The surface that this nanobody covers on its target, an FHA domain-containing protein from Acaryochloridaceae, is made almost entirely of loops. It presents several arginines, exposed backbone groups and a small nonpolar patch of proline, alanine and leucine.

Target sequence: MSELTLQWSEFGQLHRQVLFDQQQSKHAGTIRLGRDPALCDVVFQERSVSGLHAEIFFQAQTQQFLIRNLRPQNAPLVDGRLLPQGEVPLRLGSRIQLGRIEMQVTHLNITAPVVAQNATPQPLQSPLSTAVYGLQCPQCQHVTSYSSHAIHQDCPMCGHAMADAHTVFKP

Starting nanobody: EVQLVESGGGLVQPGGSLRLSCAASGGTISDGSVGWFRQAPGKEREFVAAINLIEGAIAYADSVKGRFTISADNSKNTAYLQMNSLKPEDTAVYYCAKFSDDSDSDWGQGTLVTVSS

A model of the two together, with the target as the first chain:
């Protein structure tokens, strides 16, 4: 089980929160951060934090925790850089600022999943199955099946290089 | 900017029920969340319940699950807290609060609930 520890101070008190890759949460698959206790799993009292500010999730493909901005304004800073949209990976020692709250990743343990021989949502094929994810061509928006080799091939619809293609969920 | 007025507090015996109301004016509750918090004398304010009116999400503190129910009536711009099976440890000043993404939370002035024999 992969885990990440956040540490921050709020009103002179030290807080710690351990996050897990398969943690039960209010919105399945992500751990939400903000002031709104109806929506968020990690709840702040600091008024400069947005109601629904950001979310942390584990990406199994890359074996990383990522932080994603959920706000058009009041964007988080991650390691001193604004995250105006999208997501970035978190590392041990990463600094996350939500409003005036500065958090640090003080522990990060990535455990490779036990080789799944049963009960996974997507039983493994050899090589890794990509049925859930696709690569979207940046030129024509055609979605191809994800594989480790697909990023080295041209789009089958228009011939555009797929090296910078976005990963998307396939329905 | 949103003004919140709590009502419905009072003295009740253990095992009794009360319904608190949080009436909003100067803005709507339907664009965000409303929560209930309580503060007993000498203690820190603690979360009780919240409802998000956009997504319909509801959260309760463990100490009140199964006994308290949060709801809202958008046509009356009012949130409610139904409190059943009240215990002496539920004695507190109850505050409602409105949460939105881009502003400070708005808080009511509080209503006292006393649970005593």
């Amino acid at each position: 089980m992969s885990e990440l520890t956040l540490q921050w101070s709020e009103f002179g008190q030290l807080h710690r929160q351990v996050l897990f890759d398969q943690q039960q949460s209010k919105h399945a698959g992500t751990i939400r951060l903000g002031r709104d206790p109806a929506l968020c799993d990690v709840v702040f009292q600091e008024r400069s934090v947005s109601g629904l500010h950001a979310e942390i999730f584990f990406q199994a493909q890359t074996q990383q925790f990522l932080i994603r901005n959920l706000r058009p304004q009041n964007a988080p800073l991650v390691d001193g850089r604004l995250l105006p949209q999208g997501e970035v990976p978190l590392r041990l020692g990463s600094r996350i600022q939500l409003g005036r709250i500065e958090m640090q990743v003080t522990h990060l343990n990535i455990t490779a999943p036990v080789v799944a021989q049963n009960a996974t949502p997507q039983p493994l094929q050899s090589p890794l199955s990509t049925a859930v994810y696709g690569l979207q061509c940046p030129q024509c928006q055609h979605v191809t099946s994800y594989s480790s080799h697909a990023i080295h091939q041209d789009c089958p619809m228009c011939g555009h290089a797929m090296a910078d293609a976005h990963t998307v969920f396939k329905p | 900017e949103v003004q919140l007025v709590e009502s419905g507090g009072g003295l009740v015996q253990p095992g009794g029920s009360l319904r608190l109301s949080c009436a909003a004016s100067g803005g709507t509750i339907s664009d965000g969340s409303v929560g209930w918090f309580r503060q007993a004398p000498g203690k820190e304010r603690e979360f009780v319940a919240a409802i998000n009116l956009i997504e319909g999400a509801i959260a309760y503190a463990d100490s009140v699950k199964g006994r308290f129910t949060i709801s809202a009536d958008n046509s009356k711009n009012t949130a409610y807290l139904q409190m059943n099976s009240l215990k002496p440890e539920d004695t507190a000043v109850y505050y409602c609060a409105k949460f939105s993404d881009d502003s400070d939370s708005d808080w009511g002035q509080g209503t006292l609930v006393t649970v005593s024999s």

Numbering runs sequentially along each chain and follows no antibody scheme. All structures and binding outcomes here come from computation, not measurement.

At the start, binder residues F47, A50, N52 and F99 cover the target's P37, A38 and L39, while CDR3 reaches target R35, R47 and R71. Each mutant is made from the running best, initially this design.

The first mutant combines S33→D in CDR1 with D104→N in CDR3. The serine hydrogen-bonds to target D36, and the aspartate rests against target R47. In this binder, the pair is predicted to reduce binding, and it is dropped. No reliable bound arrangement emerges. A carboxylate at 33 may repel D36, but the effects of the two mutations cannot be separated.

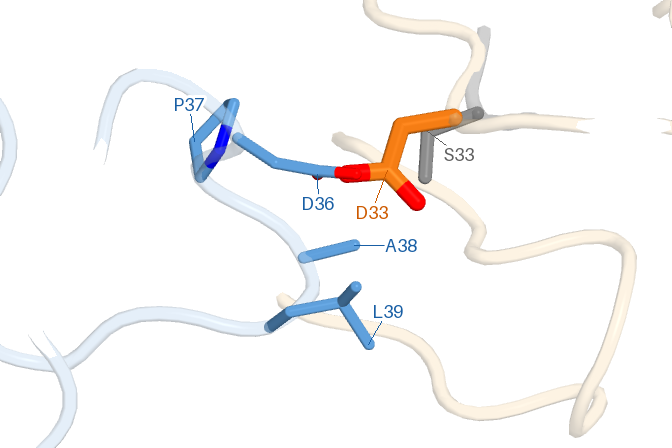
S33→D is shown near target D36, P37, A38 and L39, with the old side chain gray, the new one orange and target residues blue. In every panel, a dashed line is a polar contact in that particular model; some don't hold up in repeat predictions, and the text doesn't count them.

E55→L replaces a CDR2 glutamate that forms a salt bridge with target R32. It would seem that this leaves predicted affinity lower, so E55 stays. The mutant cannot be placed on the target with confidence, plausibly because leucine offers the arginine no opposite charge.

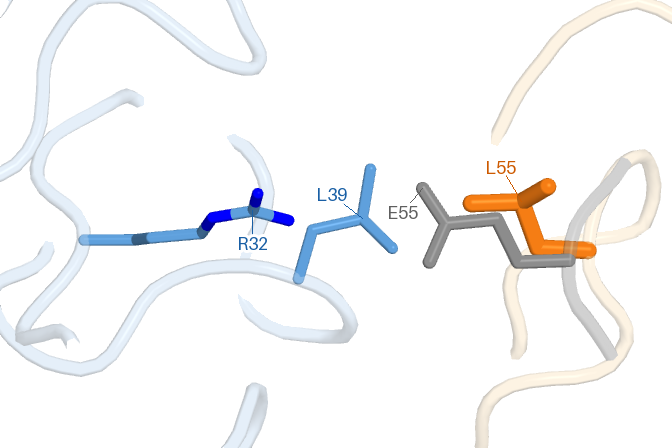
E55→L is shown beside target R32 and L39.

S105→D changes a CDR3 serine that hydrogen-bonds to target R35. Computed affinity following this mutation, with the running best as reference, increases greatly, and the mutant becomes the running best. D105 forms a salt bridge with R35, the binder shifts, and its D104 no longer packs against target R47. The gain probably arises because a carboxylate can still accept hydrogen bonds from arginine while adding charge attraction.

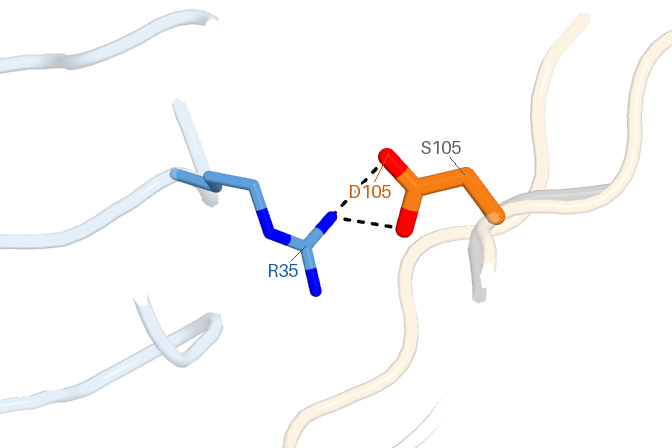
S105→D is shown with target R35.

D102→R alters another CDR3 residue, now in a salt bridge with target R71. In this binder, the mutation reduces modelled binding and is not kept. R102 only grazes target R35, the binder moves, and its D101 loses a hydrogen bond to the backbone of target L52. Reversing the charge likely turns attraction to R71 into repulsion, disturbing the neighboring residue too.

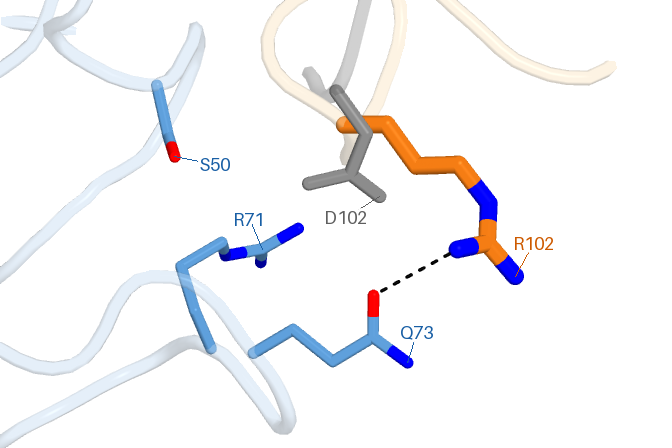
D102→R appears with target S50, R71 and Q73.

N52→S shortens a CDR2 side chain that lies against target L39. This appears to leave predicted affinity about where it was, and N52 is retained. Serine also packs against L39, suggesting that a smaller polar residue suffices in this setting.

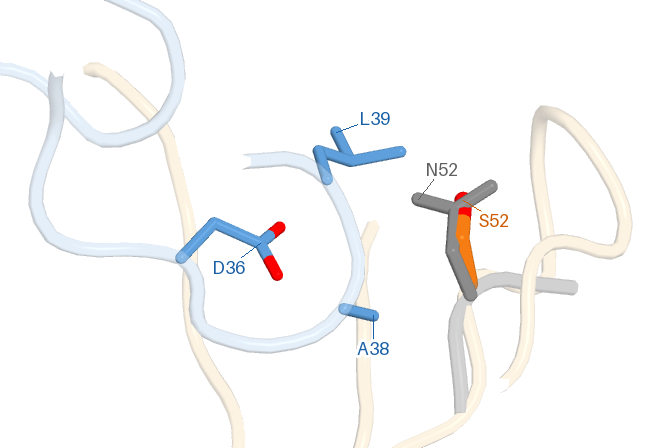
N52→S appears with target D36, A38 and L39.

F99→R and S100→F are made together in CDR3. F99 lies against target D36 and P37, and the backbone of S100 hydrogen-bonds to target R35. Relative to the running best, expected affinity decreases sharply, and both mutations are discarded. The complex has no dependable model. Arginine may suit the proline surface poorly, or the new ring at 100 may crowd the loop.

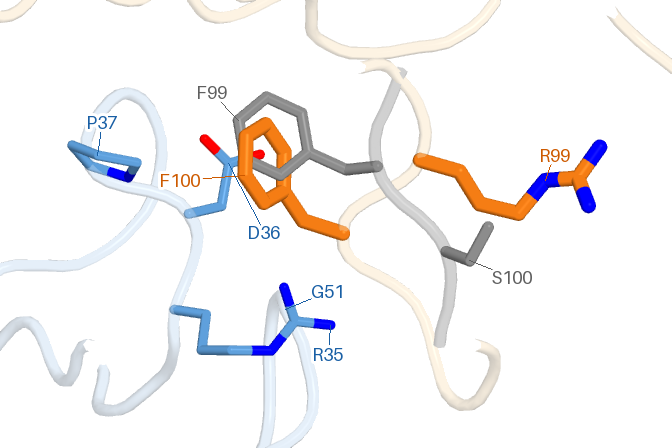
F99→R and S100→F are drawn with target R35, D36, P37 and G51.

N52→Y puts an aromatic ring in place of the asparagine touching target L39. In this binder, the mutation is predicted to reduce binding greatly, and it is set aside. No convincing binding position is found. Since serine is tolerated in the same background, the space may be too tight for tyrosine.

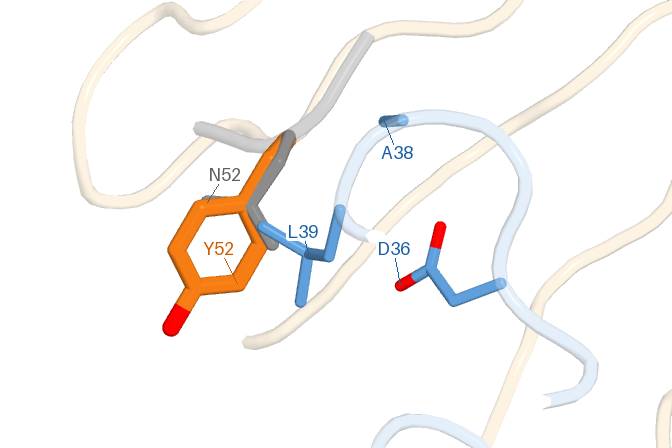
N52→Y is drawn with target D36, A38 and L39.

S103→G and D104→A trim CDR3 residues that only brush target R35 and R47, respectively. It would seem that the pair leaves computed affinity essentially unchanged, so the running best stands. G103 still brushes R35, A104 makes no lasting contact, and binder D102 gains a hydrogen bond to target S50. Neither original side chain appears essential here, although opposing effects could cancel.

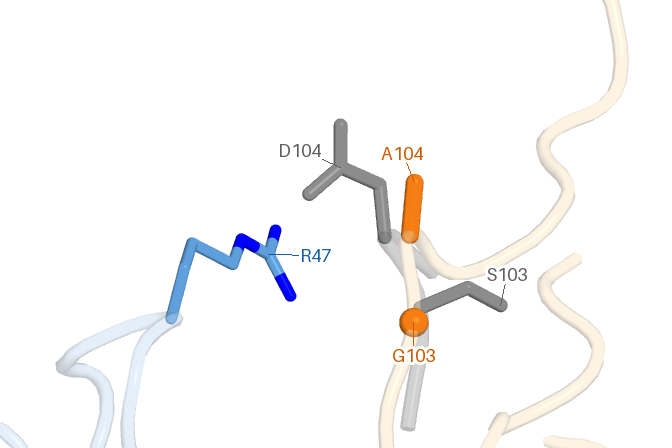
S103→G and D104→A are shown near target R47.

D104→Y and D105→Y replace the aspartate that skims target R47 and the one paired with target R35. Predicted affinity following these mutations falls far below that of the running best, and neither is kept. The binder's placement becomes uncertain. Losing the R35 salt bridge is a likely cause, given the result of S105→D, but the bulk of either tyrosine may contribute.

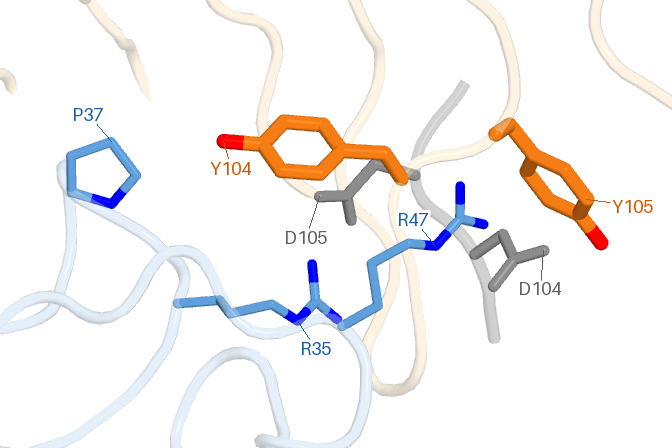
D104→Y and D105→Y are shown with target R35, P37 and R47.

S33→N exchanges the CDR1 serine that hydrogen-bonds to target D36 for a larger, neutral residue. In this binder, the mutation severely reduces modelled binding, so S33 remains. No clear bound structure results. Asparagine can form hydrogen bonds and adds no charge, which points to size or geometry as the problem. The same constraint could apply to the earlier aspartate.

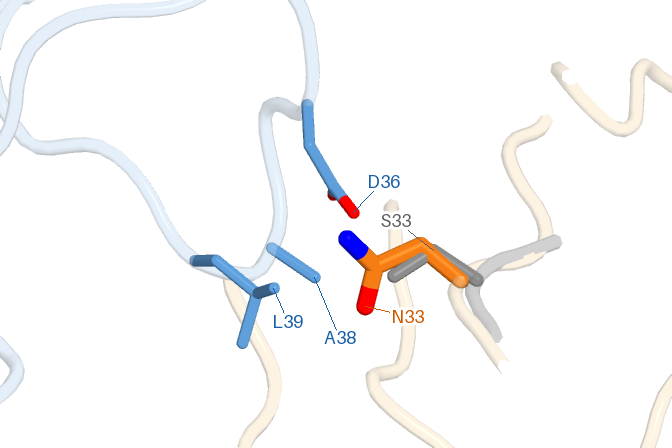
S33→N appears beside target D36, A38 and L39.

A50→V in CDR2 accompanies D101→T in CDR3. A50 sits against target P37 and A38. D101 hydrogen-bonds through its backbone to target S50, bonds to the backbone of target G51 and L52, and packs against target R71 in a salt bridge. The pair would seem to leave predicted affinity much lower and is rejected. The new contacts cannot be assigned reliably. Threonine lacks the charge that probably supports this network, though valine might also crowd the nonpolar patch.

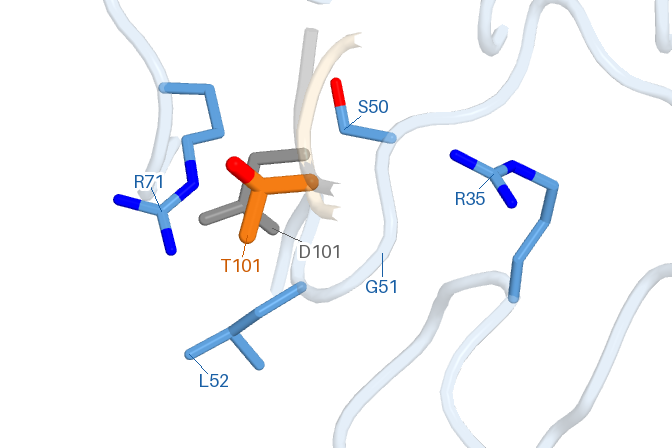
D101→T is drawn among target R35, S50, G51, L52 and R71.

A50→D and D101→S revisit the alanine on the target's nonpolar patch and the aspartate paired with target R71. Against the running best, computed affinity decreases steeply, and the original residues stay. Again there is no trustworthy complex. Both mutants remove the carboxylate at 101, but both also enlarge residue 50, here placing a charge against nonpolar groups, so neither position can be blamed alone.

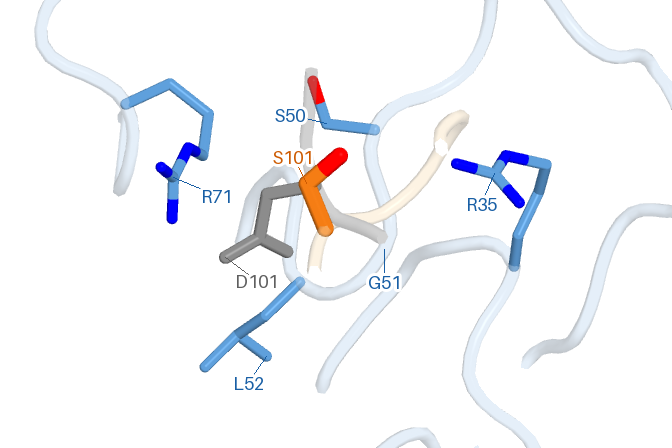
D101→S is drawn among target R35, S50, G51, L52 and R71.

N52→I makes the binder residue resting on target L39 hydrophobic. In this binder, the mutation is expected to reduce binding greatly, and it is not adopted. The model settles on no confident placement. Although isoleucine seems a natural partner for leucine, it branches close to the backbone and, like tyrosine, may not fit where asparagine and serine do.

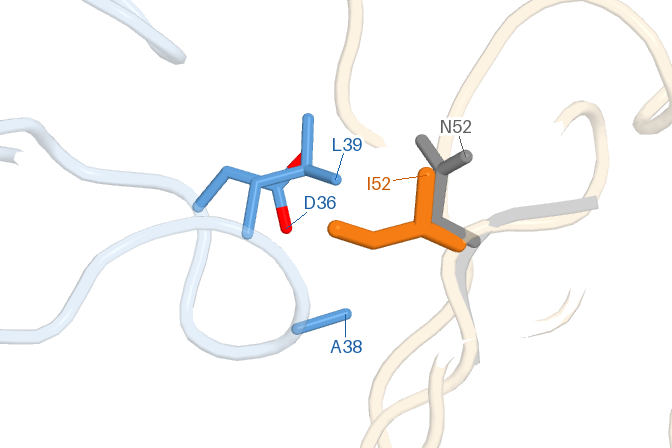
N52→I is shown with target D36, A38 and L39.

F99→L swaps the ring lying against target D36 and P37 for a smaller aliphatic group. It would seem that this leaves predicted affinity higher, and the mutant, which retains D105, becomes the running best. L99 touches D36 and P37 only lightly, but other binder residues gain contacts. The backbone of D101 hydrogen-bonds to target R35, D102 hydrogen-bonds to target S50, and D105 forms a salt bridge with target R47. The smaller side chain may let CDR3 settle more favorably.

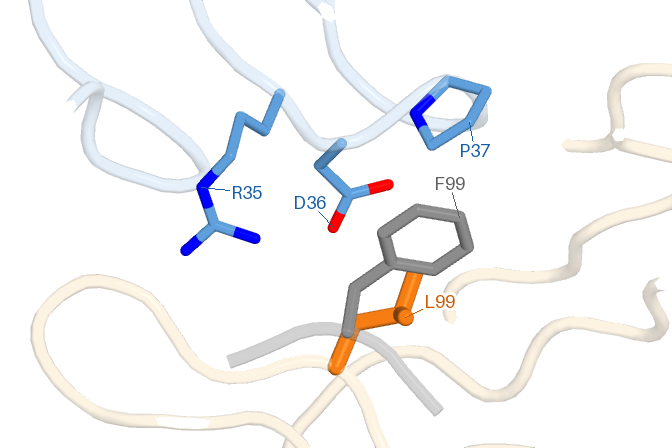
F99→L is shown with target R35, D36 and P37.

N52→S is now made alongside L99, with the asparagine still resting on target L39. Modelled affinity, with the new running best as reference, decreases, so N52 is kept. Serine still packs against L39, and the contacts do not explain the loss. A mutation that is neutral in one background need not be neutral in another.

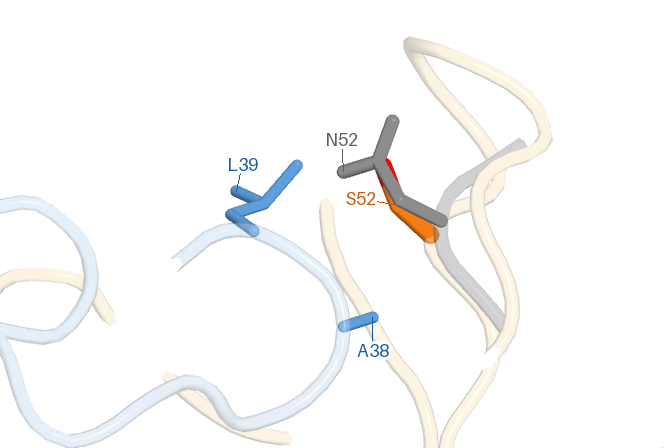
N52→S appears beside target A38 and L39.

A57→I in CDR2 is combined with S100→N in CDR3. The alanine scarcely reaches target A38, and the serine's backbone hydrogen-bonds to target R35. In this binder, the pair boosts predicted binding, and both mutations enter the running best. I57 packs against target K26, while N100 preserves the backbone bond. Binder L99 now sits against target P37, and D105 loses its salt bridge to target R47. Isoleucine may help by reaching the lysine's hydrocarbon stem, but its contribution is not isolated from that of N100.

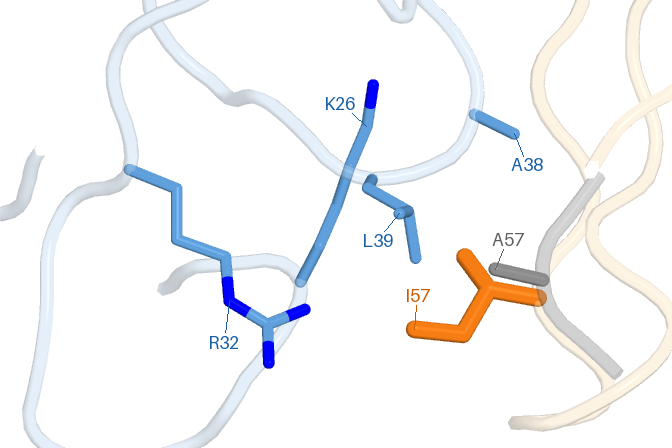
A57→I is drawn with target K26, R32, A38 and L39.

L99→F restores the ring in place of the leucine on target P37. This seems to leave computed affinity about where it was, and L99 is retained. F99 contacts target D36 and P37, and the binder shifts. Its A50 gains packing against P37, E55 a hydrogen bond to target H27, and S103 a backbone hydrogen bond to target R35. Leucine's earlier advantage apparently depends on the surrounding sequence.

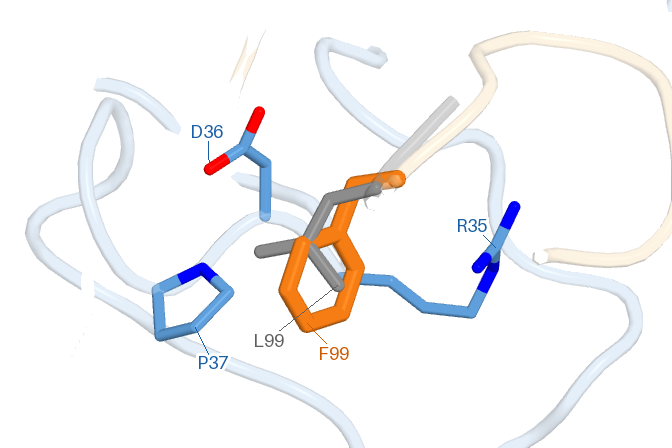
L99→F is drawn with target R35, D36 and P37.

The best design overall carries A57→I, F99→L, S100→N and S105→D. It is predicted to bind far better than the starting nanobody, although confidence in its modelled interface is only moderate.

Final nanobody: EVQLVESGGGLVQPGGSLRLSCAASGGTISDGSVGWFRQAPGKEREFVAAINLIEGIIAYADSVKGRFTISADNSKNTAYLQMNSLKPEDTAVYYCAKLNDDSDDDWGQGTLVTVSS

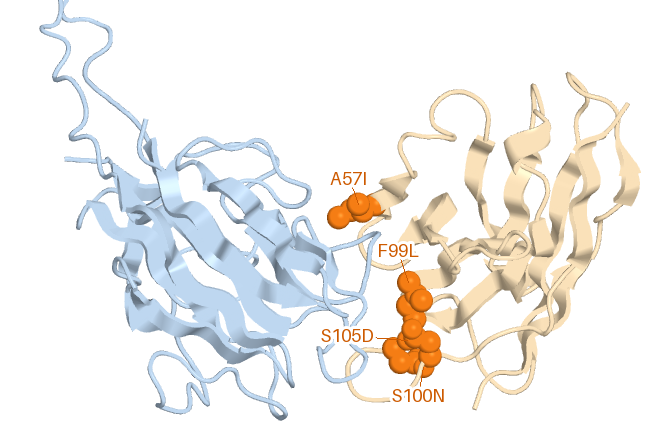
The whole final complex is shown with the target pale blue, the binder pale orange and the side chains that differ from the start as orange spheres.

For this target, the predictions favor a binder that meets arginines with acidic side chains. E55 pairs with target R32, D101 and D102 with target R71, and D105, the source of the largest gain, with target R35. D101 also engages the backbone of target G51 and L52. D104 pairs with target R47 in the final model, though it appears dispensable in an earlier background.

Around target D36 to L39, the predictions favor a close fit from the binder: serine at 33, asparagine at 52, and nonpolar packing from F47, A50 and either leucine or phenylalanine at 99. Isoleucine at 57, reaching target K26, is favored together with asparagine at 100. The changes to avoid are removing or reversing the charges at 55, 101, 102 and 105, enlarging residue 33, and placing a bulky or branched hydrophobic side chain at 52. Larger residues at 50, arginine at 99 and phenylalanine at 100 are also suspect, although, as for 101, the evidence comes only from double mutants.